Nanobody variants against a DUF2255 family protein

The target is a DUF2255 family protein from an unclassified Chloroflexota bacterium, and the binder is a 123-residue nanobody.

Target sequence: MSFPPATLALLDRTAEVDIETRSAKGAAHRVPIWVVVDGEDVFVRTYRGDKSRWYRELRAAPGALVAGSKRIGVRAVPATDRESIRRTSDAYRAKYAKSGSLNSMLRQAVLDTTLRLEPA

Starting nanobody: DVQLVESGGGLVQPGGSLRLSCAASGFDDDDYTMGWFRQAPGKEREFIGAIFLYVNDTFYAVSEWGRFTISRDNSKNTLYLQMNSLRPEDTAVYYCAATNRPGFRSASDYQYWGQGTLVTVSS

Modelled complex:
């Protein structure tokens, strides 16, 4: 199952997309993240490391991306194979080429936090 | 709402040390990045370093910042900047800042700012 083309286009053009997640006790959390699109695939990564709250909560249960007025249900699949990691890094370079924070997203230490998002 | 209050600035002689404090309140979780910036007279704000609260990891802007150390107390309410071997060119207003945005190295990435504390290094 893939995202609709209009959804992919929205995610691709939105610089900071909110990720909405829930704790095990049901508390909702929302933070801005960088979302990239390569072909029909949607990837995310956390420069804050694998213990960041949104990353851990999204690994544990479905969440949502919020871009503009659109709420898009998602589930995370680890994407730690070399090709997915490379595709994600290349997409970050293309989308955020002018950001001073880009290199933090490309560090070896965070590559294994790469997730592919799927419709949920 | 997040509030940040810096303290610990003052006049110090070259070669001296200071520890700046940033009292933070209003965080509803640990998914924030806190940063230290400084602004010398007539210059842009300069990124010093950051700590990622949830993972409790630090990042420093340049290798020459080896004289500065960012740390956090056990209560998670106070961020410190330890400055050693101070030089006159370290004279600046020092700012504590916080953000939940993905970027953390530019002043424009930060949503919350303290009012600053002045450090003067002079003989």
């Amino acid at each position: 199952m893939s995202f609709p083309p209009a959804t992919l286009a929205l995610l691709d053009r939105t610089a900071e997309v909110d990720i909405e997640t829930r704790s095990a006790k049901g508390a909702a959390h929302r933070v801005p993240i960088w979302v990239v699109v390569d072909g029909e695939d949607v990837f995310v990564r956390t420069y804050r490391g694998d213990k960041s709250r949104w990353y851990r909560e999204l690994r544990a249960a479905p969440g949502a991306l919020v871009a503009g007025s659109k709420r898009i249900g998602v589930r995370a699949v680890p994407a730690t194979d070399r090709e997915s990691i490379r595709r994600t890094s290349d997409a970050y370079r293309a989308k955020y080429a002018k950001s001073g924070s880009l290199n933090s997203m490309l560090r070896q230490a965070v590559l294994d936090t790469t997730l592919r998002l799927e419709p949920a | 709402d997040v509030q940040l209050v810096e303290s610990g600035g003052g006049l110090v002689q070259p070669g001296g040390s200071l520890r700046l404090s940033c009292a933070a309140s209003g965080f509803d979780d640990d998914d924030y990045t806190m940063g230290w910036f400084r602004q010398a007279p007539g210059k842009e704000r300069e990124f010093i370093g950051a700590i990622f609260l949830y993972v409790n990891d630090t990042f420093y802007a340049v290798s020459e910042w080896g004289r500065f150390t960012i740390s956090r107390d056990n209560s998670k309410n106070t961020l410190y900047l330890q400055m050693n071997s101070l030089r006159p060119e370290d004279t600046a207003v020092y700012y504590c800042a916080a953000t939940n945005r993905p970027g953390f190295r530019s002043a424009s990435d930060y949503q919350y700012w303290g009012q600053g504390t002045l450090v003067t290094v002079s003989s």

The target's site spans a strand from His29 to Ile33, helical residues including Arg53, Trp54, Ser101 and Ser104, and loops carrying Glu16, Trp34, Tyr47, Arg48, Lys51 and Gly100. Numbering is sequential along each chain, not an antibody scheme. All structures and binding outcomes here are computed rather than measured. The starting nanobody, which cannot be placed reliably on the target, is our first running best.

With p.Asn100Gly + p.Pro102Thr in place, predicted binding is weaker than for the running best. Both mutations should make CDR3 more flexible, but there is no dependable pose to explain the loss.

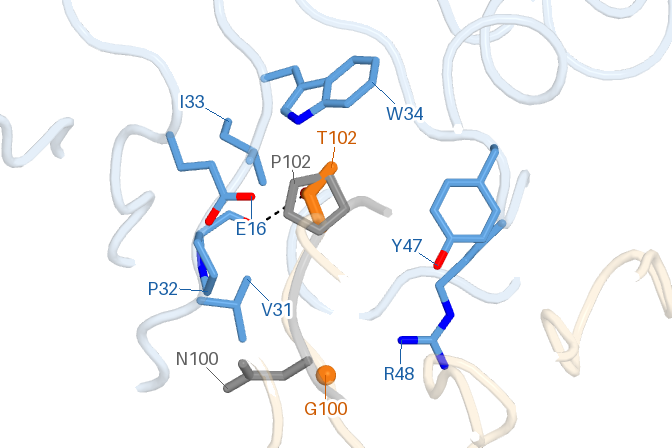
The p.Asn100Gly + p.Pro102Thr mutations, old side chains gray and new orange, with target Glu16, Pro32 and Trp34 in blue. Throughout, dashed lines are the polar contacts of just the one model drawn; the text follows the consensus of the predictions, so the two can differ.

Assessed next, p.Thr33Asn + p.Phe104Leu is predicted to underperform the running best. CDR1 trades a hydroxyl for an amide and CDR3 loses an aromatic ring, while the docking stays uncertain.

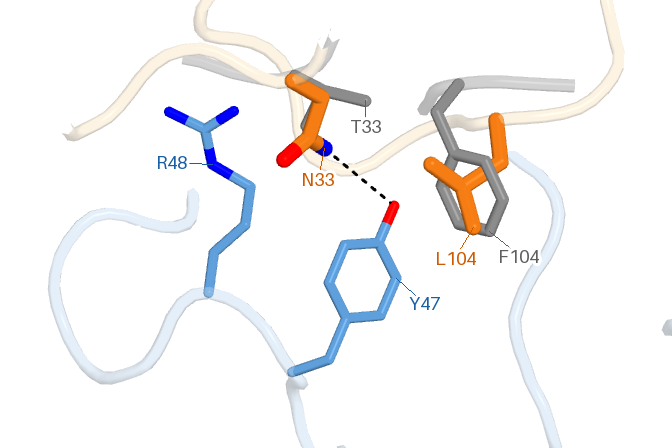
The p.Thr33Asn + p.Phe104Leu mutations with target Tyr47 and Arg48, the old binder overlaid on the new pose.

For p.Thr33Tyr + p.Pro102Asp, expected affinity is compromised. This puts a bulky ring in CDR1 and a negative charge in CDR3, neither with identifiable partners.

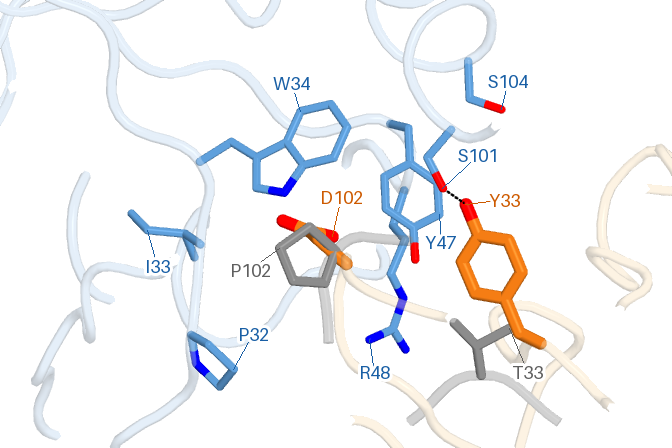
The p.Thr33Tyr + p.Pro102Asp mutations with target Trp34, Tyr47 and Arg48.

If we introduce p.Asn100Asp + p.Pro102Trp, we see looser predicted binding. An acid and a large indole in CDR3 leave the nanobody's position unsettled.

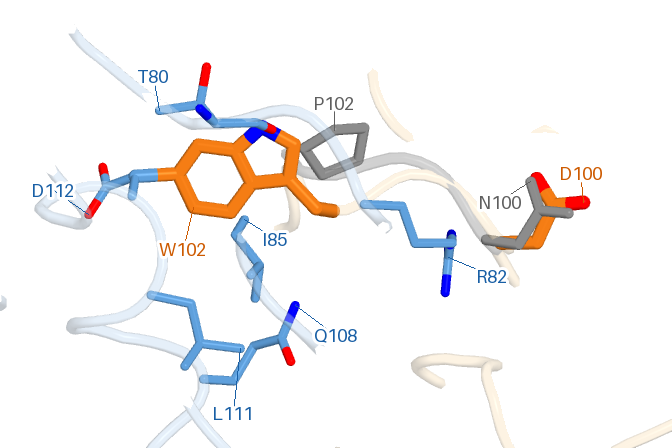
The p.Asn100Asp + p.Pro102Trp mutations with target Arg82, Ile85 and Leu111, the old binder overlaid on the new pose.

If p.Tyr54Asn + p.Pro102Arg + p.Phe104Tyr + p.Arg105Asp goes ahead, the running best remains the better predicted binder. CDR2 loses a ring and CDR3 has its charges rearranged, again without a trustworthy interface.

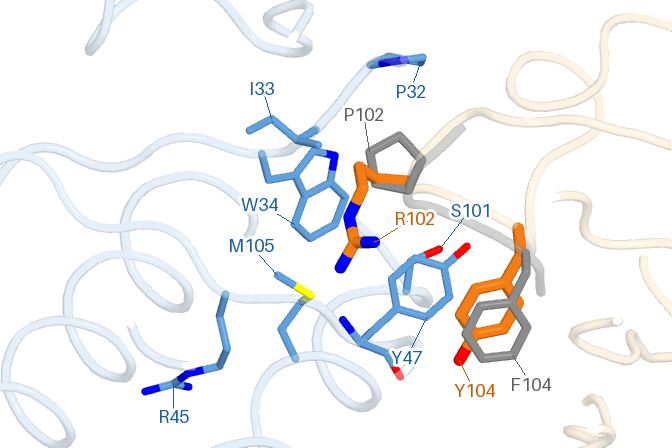
The p.Pro102Arg + p.Phe104Tyr mutations with target Trp34, Tyr47 and Ser101.

The combination p.Thr33Ile + p.Asn56Asp + p.Arg101Gly + p.Ala107Glu weakens modelled binding. A more negative binder might seem suited to a site with several basic residues, but no clear pose emerges.

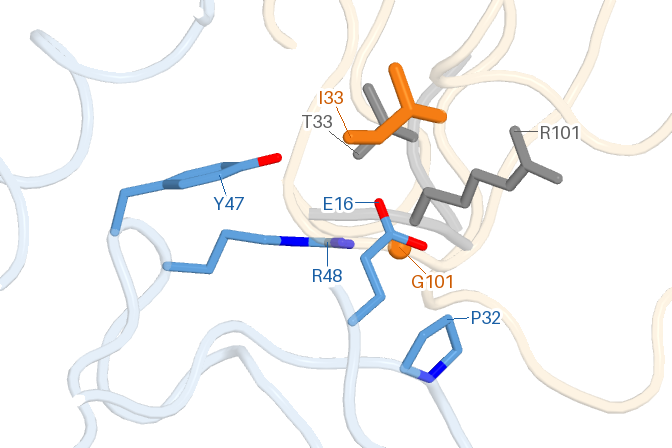
The p.Thr33Ile + p.Arg101Gly mutations with target Glu16, Tyr47 and Arg48.

With p.Asp28Thr + p.Tyr54Phe + p.Val55Ser + p.Arg101Gly in place, computed binding is weaker than for the running best. CDR1 and CDR3 each lose a charge, and CDR2 loses one hydroxyl and gains another. The complex is too uncertain to say which matters.

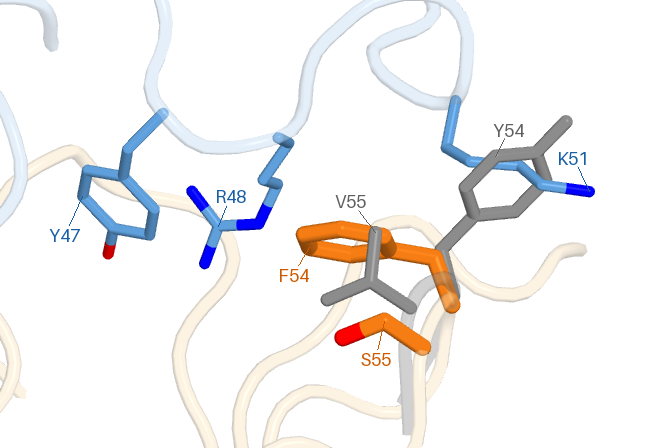
The p.Tyr54Phe + p.Val55Ser mutations with target Tyr47, Arg48 and Lys51, the old binder overlaid on the new pose.

On assessment, p.Asp31Tyr + p.Asn100Tyr + p.Pro102Asp + p.Gly103Lys underperforms the running best in predicted binding. It adds aromatic bulk to CDR1 and CDR3 and replaces a turn-friendly proline and glycine with charged residues, yielding no credible contacts.

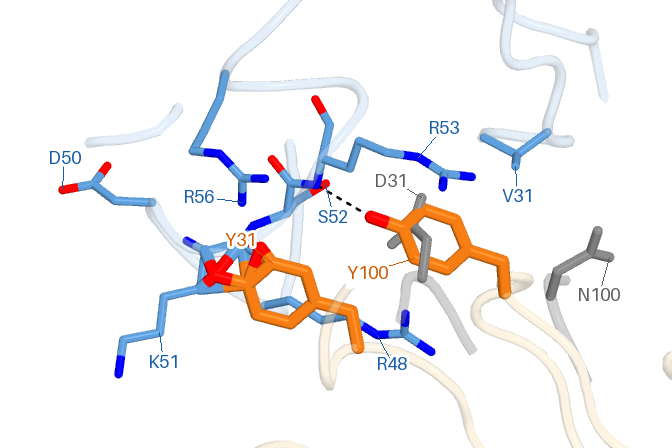
The p.Asp31Tyr + p.Asn100Tyr mutations with target Val31, Arg48 and Arg53.

For p.Arg101Thr + p.Pro102Ala, predicted affinity is compromised. CDR3 gives up a positive charge and a backbone constraint, and its placement remains unclear.

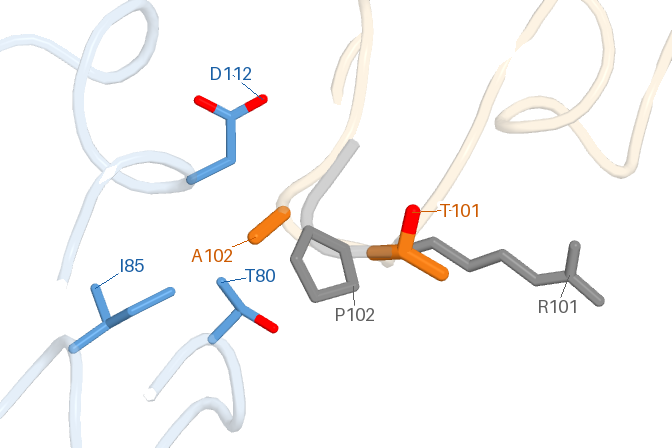
The p.Arg101Thr + p.Pro102Ala mutations with target Thr80, Ile85 and Asp112, the old binder overlaid on the new pose.

If we introduce p.Asp31Tyr + p.Thr33Ile, modelled binding loosens. A more hydrophobic CDR1 finds no definite seat, so the starting nanobody is still the running best.

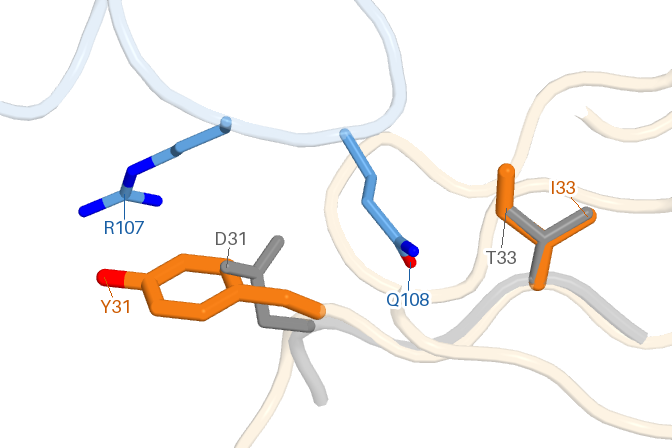
The p.Asp31Tyr + p.Thr33Ile mutations with target Arg107 and Gln108, the old binder overlaid on the new pose.

If p.Val55Asn + p.Arg105Thr goes ahead, the running best is far outperformed in predicted binding. There is now a pose we can read: Thr105 in CDR3 rests against target Gly100 and Ser101, while Asn55 in CDR2 has no consistent partner. A short side chain plausibly fits against these small residues better than a long, charged arginine, though the step does not isolate either mutation. Both are carried forward.

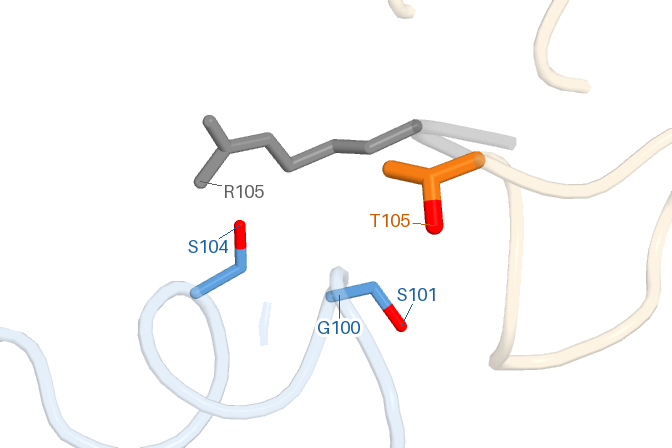
The p.Arg105Thr mutation with target Gly100, Ser101 and Ser104.

The pair p.Thr33Trp + p.Arg101Met greatly weakens predicted binding. In the running best, binder Thr33 hydrogen-bonds to target Arg48. Binder Arg101 lies against target Pro32 and Glu16, forms a salt bridge with the latter, and bonds through its backbone to target Arg48. Methionine cannot keep that charge pair, and tryptophan may crowd the space threonine occupies. Either could explain why the pose becomes unreliable, and neither is kept.

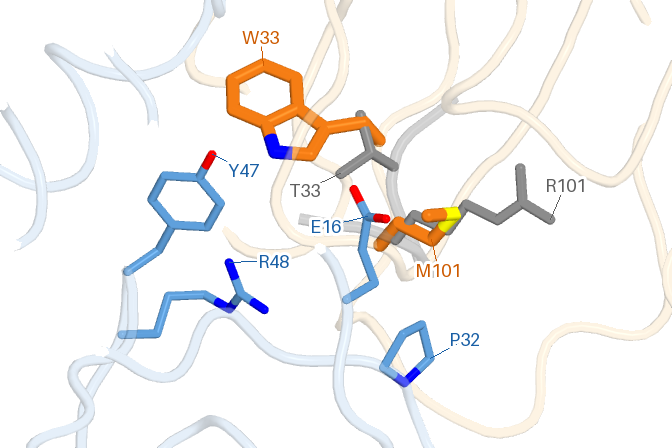
The p.Thr33Trp + p.Arg101Met mutations with target Glu16, Pro32, Tyr47 and Arg48.

For p.Tyr54Asn + p.Gln111Tyr, expected affinity is improved. In CDR2, Tyr54 leans on target Arg48 and hydrogen-bonds to the backbone of target Tyr47 and Arg48, whereas asparagine keeps only the packing. In CDR3, Tyr111 grazes target Pro32, where glutamine has no lasting contact. Binder Asp57 gains a salt bridge to target Arg107, and a backbone bond to target Arg48 appears at binder Tyr32 as one disappears at Arg101. Perhaps the smaller residue at 54 lets the loops settle differently. Both mutations join the running best.

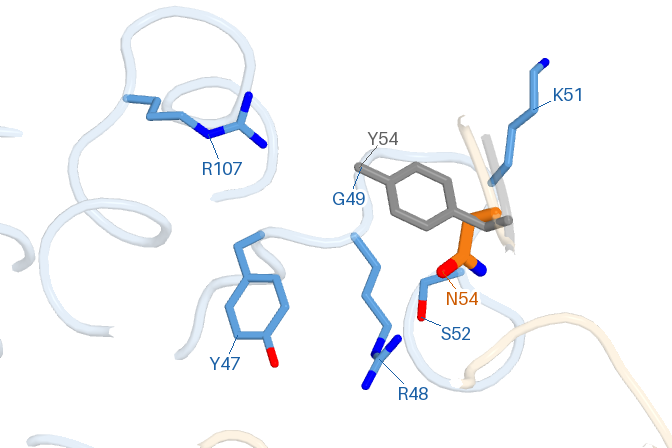
The p.Tyr54Asn mutation with target Tyr47, Arg48, Lys51 and Arg107.

If we introduce p.Thr33Asp + p.Thr105Leu, we see much looser predicted binding. Locally it looks attractive. Binder Asp33 replaces threonine's hydrogen bond to target Arg48 with a salt bridge and also bonds to target Tyr47. Binder Leu105 stays against target Gly100 and adds a backbone bond to Ser101. Other contacts form too, but binder Asp57 loses its bridge to target Arg107, and binder Tyr32 and Pro102 lose backbone bonds. These exchanges do not readily explain so large a drop, though burying a carboxylate may be costly. The pair is set aside.

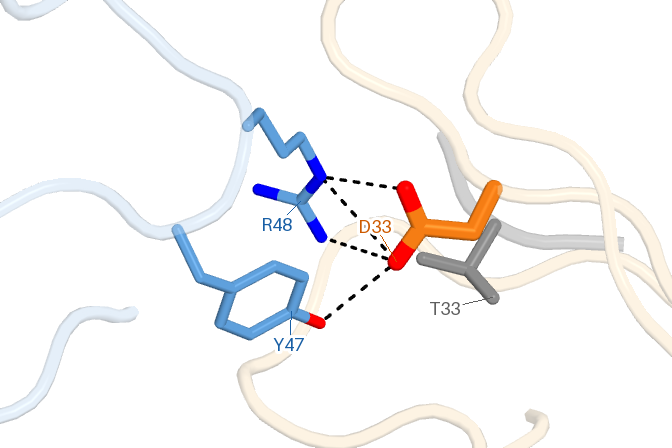
The p.Thr33Asp mutation with target Tyr47 and Arg48.

If p.Asp29Met + p.Asn54Ser + p.Phe59Leu + p.Gly103Ser goes ahead, the running best is outperformed in computed binding. In CDR2, Ser54 exchanges packing against target Arg48 for a hydrogen bond to its backbone and contact with Lys51, a fitting role for a small hydroxyl. Binder Leu59 sits against target Ser104, which phenylalanine only brushes. Ser103 in CDR3 is as marginal a contact as glycine, and Met29 in CDR1 gives up aspartate's salt bridge to target Arg53 without finding a partner. Binder Thr33 now bonds to target Tyr47 and binder Asn100 engages target Pro32 and Arg48, while binder Tyr32 and Pro102 lose backbone bonds. A closer CDR2 fit may outweigh the losses, but the credit cannot be divided. All four are carried forward.

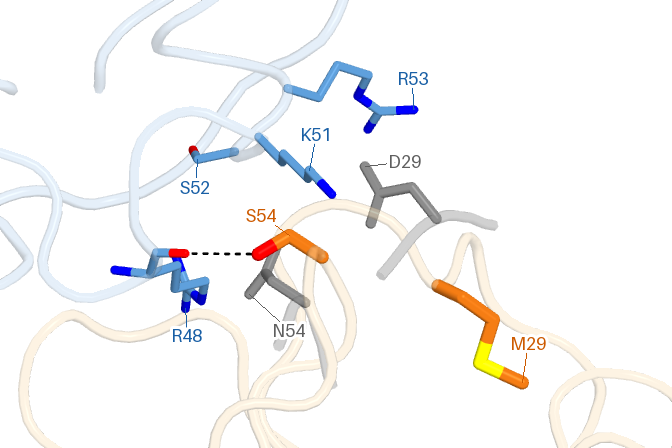
The p.Asp29Met + p.Asn54Ser mutations with target Arg48, Lys51, Ser52 and Arg53.

The set p.Ser54Phe + p.Arg101Gly + p.Ser103Gly + p.Thr105Ser sharply weakens modelled binding. It removes the binder hydroxyl that meets the backbone of target Arg48 and the arginine that pairs with target Glu16, and it trims the threonine lying on target Gly100. The glycines probably also slacken CDR3. No reliable pose survives, and the running best stands.

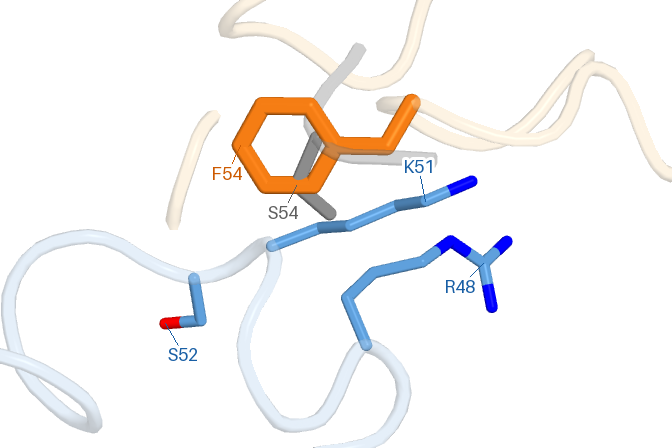
The p.Ser54Phe mutation with target Arg48, Lys51 and Ser52.

With p.Pro102His + p.Tyr111Phe in place, predicted binding is far weaker than for the running best. Binder Pro102 nestles against target Glu16, Pro32, Ile33 and Trp34. Histidine leaves Pro32 but reaches target Tyr47 and Met105 and adds hydrogen bonds, including one to Trp34. Binder Phe111 loses tyrosine's light touch on target Pro32. Meanwhile in CDR1, Asp30 loses its salt bridge to target Arg53, and Asp31 its bonds to target Ser52 and Arg53. My reading is that a larger residue in CDR3 may gain local contacts by displacing CDR1. Neither mutation is kept.

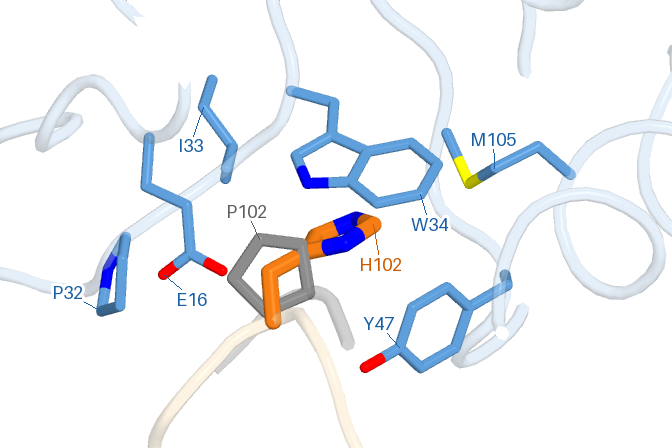
The p.Pro102His mutation with target Glu16, Pro32, Ile33, Trp34 and Tyr47.

On assessment, p.Asn100Asp + p.Arg101Gly falls far below the running best in predicted binding. Binder Asn100 touches target Pro32 and bonds through its backbone to Arg48, whereas aspartate only meets target Val31. Binder Gly101 retains a backbone bond to target Tyr47 but loses the one to Arg48 and the Glu16 salt bridge. In CDR1, Asp28 and Asp30 both release target Arg53, with Asp30 turning to target Lys51. This again suggests that the loops depend on each other, and the pair is dropped.

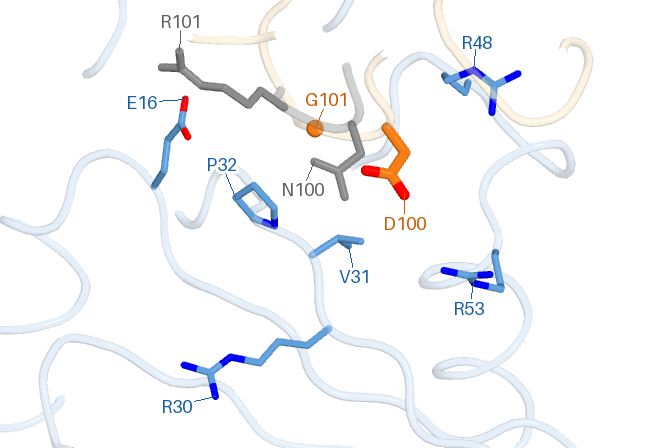
The p.Asn100Asp + p.Arg101Gly mutations with target Glu16, Val31, Pro32, Arg48 and Arg53.

The best design overall, predicted to bind far better than the start and with a confidently modelled interface, carries p.Asp29Met + p.Tyr54Ser + p.Val55Asn + p.Phe59Leu + p.Gly103Ser + p.Arg105Thr + p.Gln111Tyr.

Its sequence: DVQLVESGGGLVQPGGSLRLSCAASGFDMDDYTMGWFRQAPGKEREFIGAIFLSNNDTLYAVSEWGRFTISRDNSKNTLYLQMNSLRPEDTAVYYCAATNRPSFTSASDYYYWGQGTLVTVSS

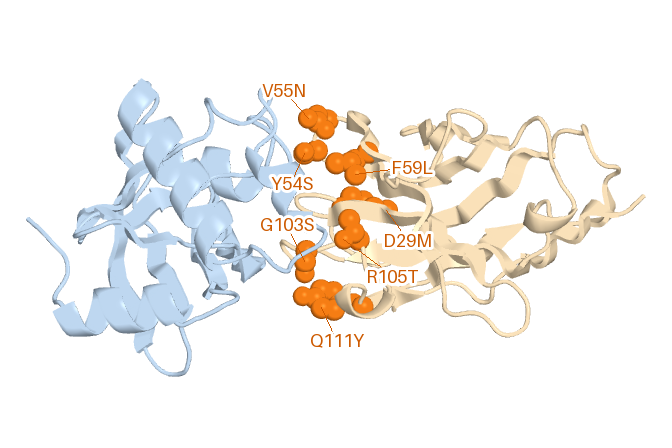
The final complex, target pale blue and binder pale orange, with side chains that differ from the start as orange spheres.

Against this target, the predictions favor matching charges around a polar grip on target Tyr47 and Arg48. In CDR1, that means acids at 28 and 30 for target Arg53, Asp31 for the target's Ser52 to Trp54 stretch, and Thr33 for Tyr47 and Arg48 themselves. In CDR2, aromatic Phe52 covers that same pair, small polar Ser54 and Asn55 bond to the Arg48 backbone, and Leu59 meets target Ser104. In CDR3, they favor Asn100 and compact Pro102 along the target strand, Arg101 opposite target Glu16, and aromatic Phe104 and short Thr105 around target Ser101.

They disfavor replacing binder Thr33, Asn100, Arg101 or Pro102: every variant that does so ranks lower, although always in company with other mutations. Bulky residues at binder positions 54 and 105 also look less suitable, with the same caveat. Added contacts at one residue are best judged alongside what the other loops lose.